# Side-chain replacements in a minibinder against a peptidyl-prolyl cis-trans isomerase

The binder covers a surface of a peptidyl-prolyl cis-trans isomerase made of strands, a short helical stretch and the loops around them. Aromatic and aliphatic side chains share this surface with an arginine, a glutamate and several glutamines.

Target sequence: MRSVLILALSAAPAFATGLEIDVAGEANGTIVVDLFDDVAPQHVERITELAEEGAYDGVAFHRVIDGFMAQTGDVECGAPGATCPAGTGGSDLPNVPAEFSDLSFERGVVGMARTQDPNSANSQFFIMFAPGTFLDGEYTVVGEVTSGMDVVDDIKRGQGQSGAVAGEPDRMTEVRVTE

Starting minibinder, 75 residues: ETRILKIVRAWLEEVAEKYKIPQWGVENVISFLSEKMGGSQDKEELLKYMEEYPDMAPELAPVLKREAGKLEELL

Structure prediction before any mutation:
Amino acid sequence: MRSVLILALSAAPAFATGLEIDVAGEANGTIVVDLFDDVAPQHVERITELAEEGAYDGVAFHRVIDGFMAQTGDVECGAPGATCPAGTGGSDLPNVPAEFSDLSFERGVVGMARTQDPNSANSQFFIMFAPGTFLDGEYTVVGEVTSGMDVVDDIKRGQGQSGAVAGEPDRMTEVRVTE
Amino acid sequence: ETRILKIVRAWLEEVAEKYKIPQWGVENVISFLSEKMGGSQDKEELLKYMEEYPDMAPELAPVLKREAGKLEELL
């Protein structure tokens, strides 16, 4: 008389969401990133949405500070042919609220860039060259590099106080979401 | 390096030890202030530029804000 259709929410295996980032310029190769969707679900959703739309394709590593981090992901002002200063832009999507955690900013950790407002993240992210534990609890950890830190280490360094890259930057020629 | 910047550097070195800020962070703040101050020893100009620094590099802002009162006492 009663068919109980139990929707087995078979636990889809928890697939590790990631990125494959092809880099060209002075640095050449592929960076593989594991994204922490359990730690920073809104940030991971933002990054994967933009990657799937092709918004990161061609985007510069525009701010690179030796001994600190390499920053990229300005889909507006870091894109090829952009006329605005790289680092000043983002996507048309709303800013992402902070998703702070107890994870530490060690070498190879990927963090989400922001202004002084902790809820101002949008599309930009950075990869740590070295430990930066002063960032712990102040910035959102979104993932870590699992392969290609040698490529990261080769990224062209910026100059001056800002770390802005002069001349031709390295670029993410393609960014692919993996599962 | 000016006398006022030597005071700031000593403060930054203590802050950097406390919060494990690498030397690049100390040098970055000092380089910024040196450029903005242009040899000035004016305390009020220094404090103004310290408030502007986070706009250039927001990553140090939380720590610098937390410790700013001690700098003002040293000046």

All structures and binding changes here come from computer modelling, and none is measured. Each mutant is made from, and compared with, the reference, meaning the best design up to that point. Replacements are always in the binder, and target residues are marked as such.

1. Scoring P22A suggests poorer binding to the target. P22 lies in a binder loop and rests against target F134, whereas alanine finds no lasting contact. The hydrogen bond from binder D55 to target Q116 also disappears. The proline ring probably supplies both nonpolar surface and a defined loop shape. The starting design remains the reference.

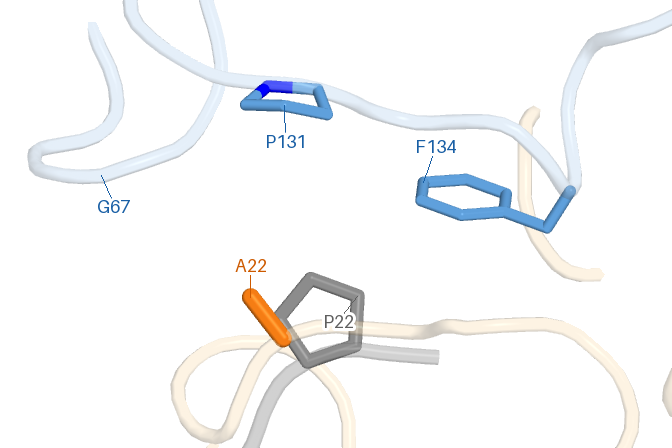
P22A beside target G67, P131 and F134, with the old side chain in gray, the new one in orange and target residues in blue. The close-ups each come from a single predicted structure, whose polar contacts are dashed; the text goes by what most predictions agree on, which may be fewer bonds.

2. Once Y19F/D55E is made, the binder is expected to grip about as tightly as the reference. Y19, in helix 1, only grazes target T133 and F134, while phenylalanine hydrogen-bonds to both through its backbone and lies against F134. In helix 3, glutamate loses the hydrogen bond that D55 makes to target Q116. Gain and loss may cancel, and neither replacement is kept.

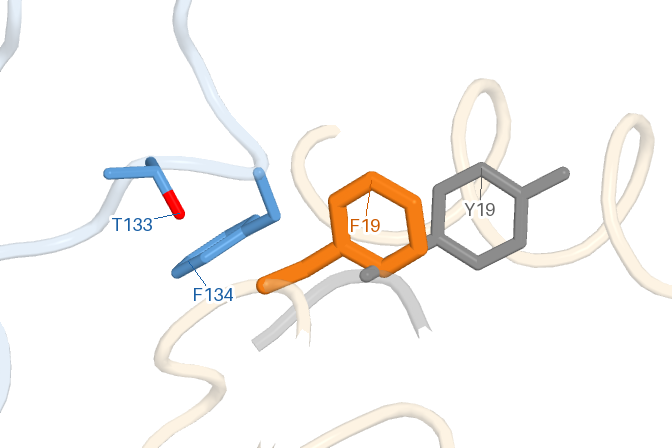
Y19F with target T133 and F134.

3. L60V leaves the predicted hold on the target much looser than that of the reference. L60, in helix 4, presses against target F134, which the shorter valine hardly reaches. Binder M56 also loses target Q161, and new contacts from binder P58 and A61 to target R114 and Q116 do not compensate. Leucine's reach appears to matter, and L60 stays.

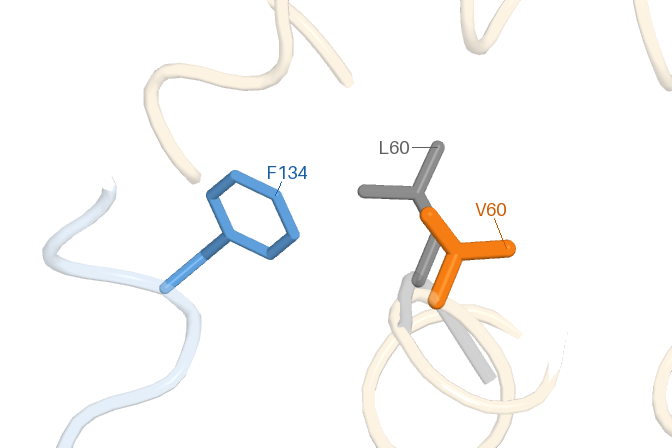
L60V with target F134.

4. Relative to the reference, K20G makes a better binder in the model. Lysine and glycine alike only skim target T133 and F134 from this loop position. Elsewhere, binder F32 meets target Q161 and the M56 backbone hydrogen-bonds to target R63, while binder D55 and P58 lose their hydrogen bonds to target Q116 and Y139. Removing lysine may let the binder settle differently, but the local contacts do not explain the gain. K20G is carried forward.

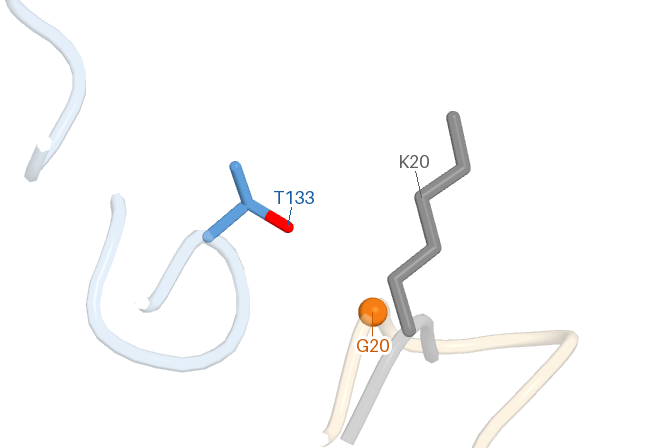
K20G with target T133.

5. Scoring A57M suggests much better binding. From the loop before helix 4, alanine merely brushes target R63, whereas methionine reaches target I65 on a strand. The D55 and P58 hydrogen bonds from the binder return, binder W24 gains one to the backbone of target G67, and the bond from binder M56 to target R63 goes. The long, flexible side chain probably covers hydrophobic surface that alanine leaves open. A57M joins the reference.

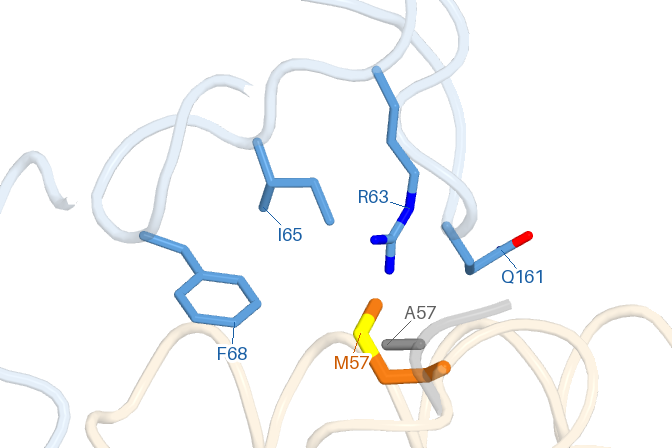
A57M among target R63, I65, F68 and Q161.

6. With Y19L/F32S in place, the binder is predicted to grip far more loosely than the reference. Position 19 stays marginal to target T133 and F134. In helix 2, serine exchanges the packing of F32 against target Q161 for a hydrogen bond. Binder M57 gains target F68, but binder W24 loses its packing against target I65, G67 and F134. The smaller residues may leave the tryptophan poorly positioned, though neither can be blamed alone. Both are dropped.

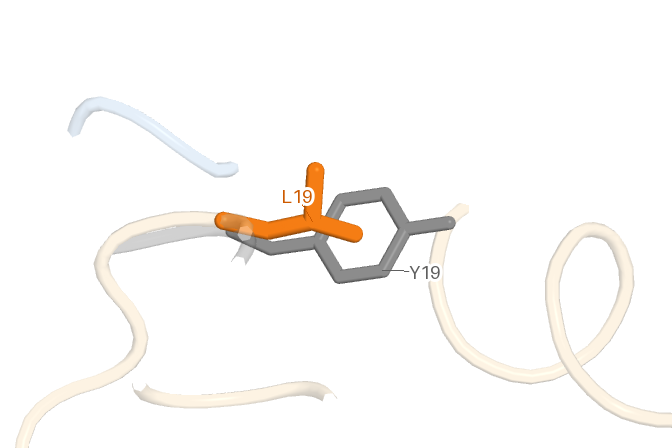
Y19L, with no target residue near enough to be drawn.

7. P54K/V63A leaves the modelled hold tighter than that of the reference. P54, in helix 3, sits against target Q116, which lysine scarcely meets. In helix 4, alanine gives up the faint contact of V63 with target F134, and binder W24 also stops packing against target G67. These losses do not account for the improvement, and the two effects cannot be separated. Both replacements are carried forward.

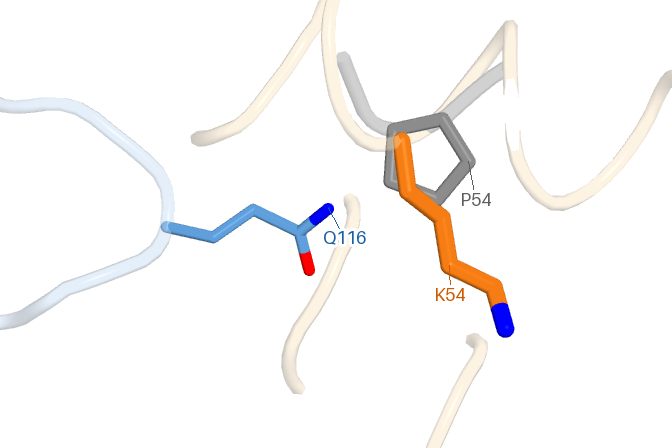
P54K with target Q116.

8. Relative to the reference, F32V/E59R makes a far poorer binder by prediction. In the reference, F32 lies against target Q161. E59, in helix 4, forms a salt bridge with target R63, nestles against target F68, L135 and Y139, and hydrogen-bonds to that tyrosine through its backbone. The mutant cannot be placed reliably on the target, so its contacts are unknown. Charge repulsion is a plausible cause, although F32V may contribute. The pair is discarded.

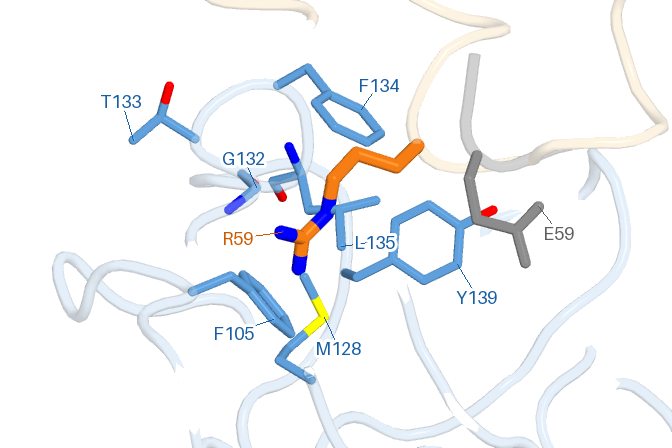
E59R, with the mutant laid onto the earlier design's pose, near target residues including F134, L135 and Y139.

9. Scoring K65V suggests essentially unchanged binding. K65, in helix 4, hydrogen-bonds to target Q116, while valine makes only glancing contact. The bond seems to add little, perhaps because water can satisfy both partners equally well. The reference keeps K65.

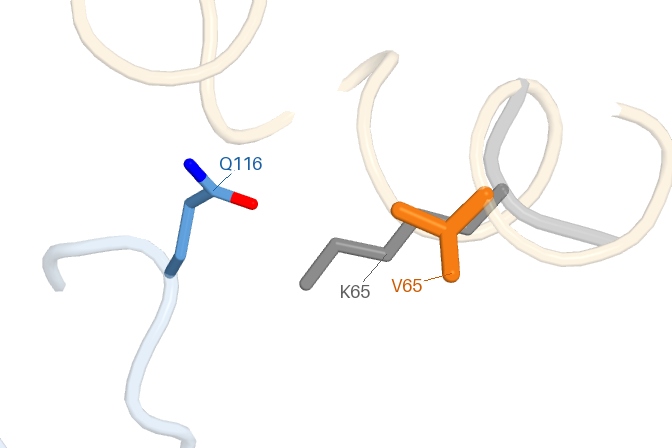
K65V with target Q116.

10. Once S31Q/K65Q is made, the computed grip is about as tight as that of the reference. In helix 2, glutamine keeps the packing of S31 against target Q161 but not its hydrogen bond, and binder E35 loses its bond to the same residue. Binder Q65 hardly engages target Q116. These polar links appear dispensable, and the reference is unchanged.

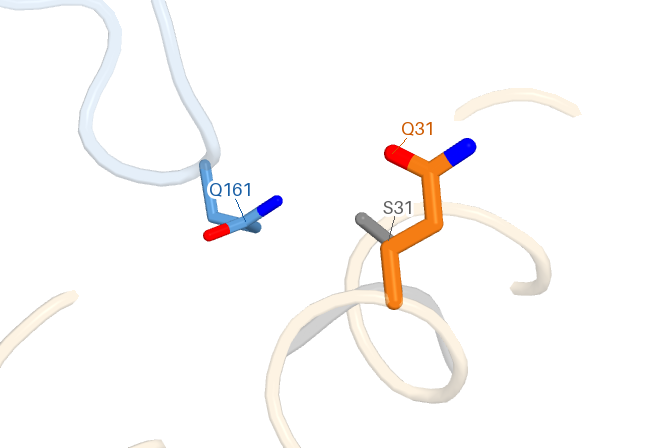
S31Q with target Q161.

11. A63V/R66K leaves the predicted hold about as it was. Both positions are in helix 4, where valine restores a light touch on target F134 and lysine preserves the salt bridge from R66 to target E138. Either positive side chain seems to suit that glutamate. Neither replacement is adopted.

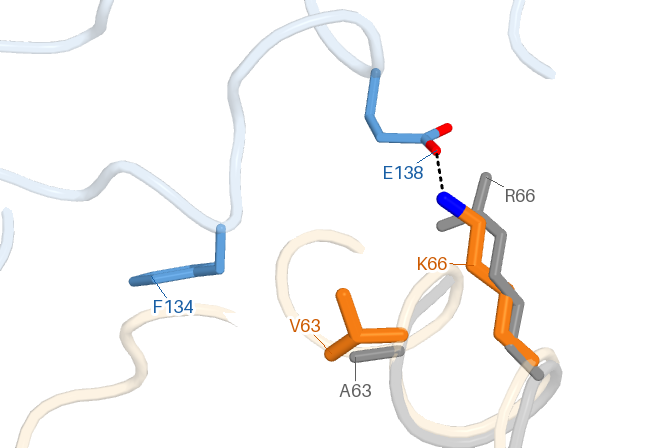
A63V/R66K with target F134 and E138.

12. Relative to the reference, I21N makes a poorer binder in the model. Loop residue I21 leans on target F134, whereas asparagine scarcely contacts it, and binder W24 loses its packing against target I65 and F134. A polar amide is probably a poor substitute for branched hydrocarbon beside this ring. I21 stays.

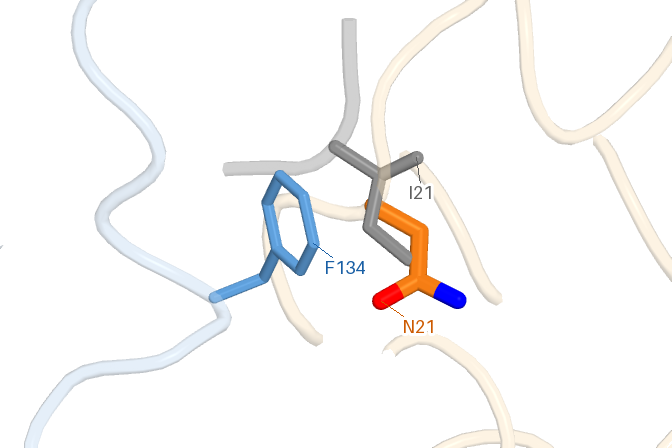
I21N with target F134.

13. Scoring G20L suggests binding much like that of the reference. Leucine, like glycine, stays at the fringe of target T133 and F134. Since a bulky residue is tolerated, the earlier gain from K20G more likely reflects the loss of lysine than glycine's small size or flexibility. G20 is retained.

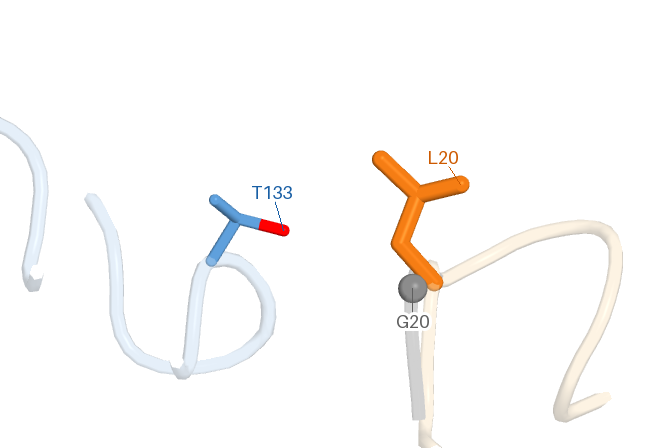
G20L with target T133.

14. After R66L, the binder is expected to grip about as tightly as the reference. The salt bridge to target E138 disappears, and leucine has no consistent partner on the target. This ion pair apparently contributes little, as is common when charges remain exposed to water. The reference keeps R66.

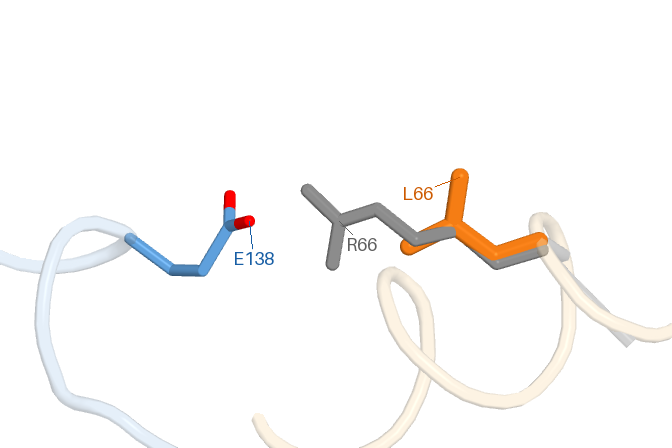
R66L with target E138.

15. I21M/K54I leaves the modelled hold looser than that of the reference. Methionine loses most of the contact between I21 and target F134. Isoleucine at position 54 gains packing against target Q116, while binder S31 loses its packing against target Q161. The result echoes I21N and may mean that shape matters at position 21 as well as hydrophobicity, but K54I could share the blame. Neither is kept.

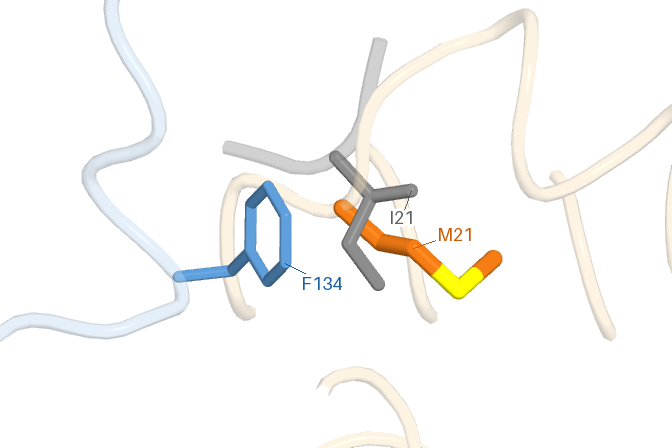
I21M with target F134.

16. Relative to the reference, E59R alone makes a far poorer binder by prediction. The model again finds no dependable bound arrangement, so this replacement is damaging even without F32V. It presumably turns the salt bridge with target R63 into a repulsion, and the longer side chain may fit badly against target F68, L135 and Y139. E59 stays.

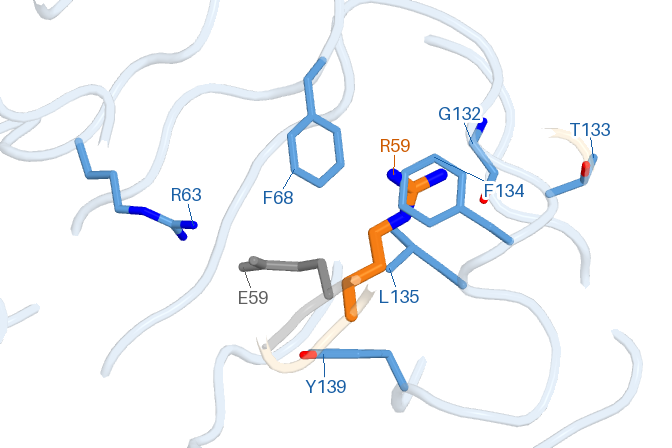
E59R, with the mutant laid onto the earlier design's pose, near target residues including R63, F68, L135 and Y139.

The best design overall carries K20G/P54K/A57M/V63A. It is predicted to bind far better than the starting design, and its interface is modelled with confidence.

Final sequence: ETRILKIVRAWLEEVAEKYGIPQWGVENVISFLSEKMGGSQDKEELLKYMEEYKDMMPELAPALKREAGKLEELL

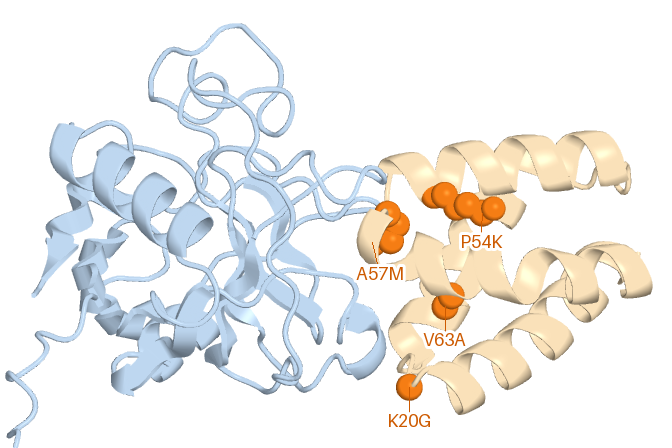
The whole final complex, with the target in pale blue, the binder in pale orange and side chains that differ from the start as orange spheres.

The predictions favor a binder that combines close nonpolar packing with a well-placed negative charge. Glutamate at binder position 59 pairs with target R63. Binder I21, P22 and L60 gather around target F134, while a long hydrophobic residue, methionine, at position 57 joins binder W24 against target I65. Glycine or leucine is preferred to lysine at position 20, and K54 and A63 are favored as a pair. The polar contacts of binder positions 31, 65 and 66 can change with little predicted effect.

The predictions argue against arginine at position 59, smaller side chains at 22 or 60, and a polar residue such as asparagine at 21. They also disfavor shrinking the aromatic residues at 19 and 32 together.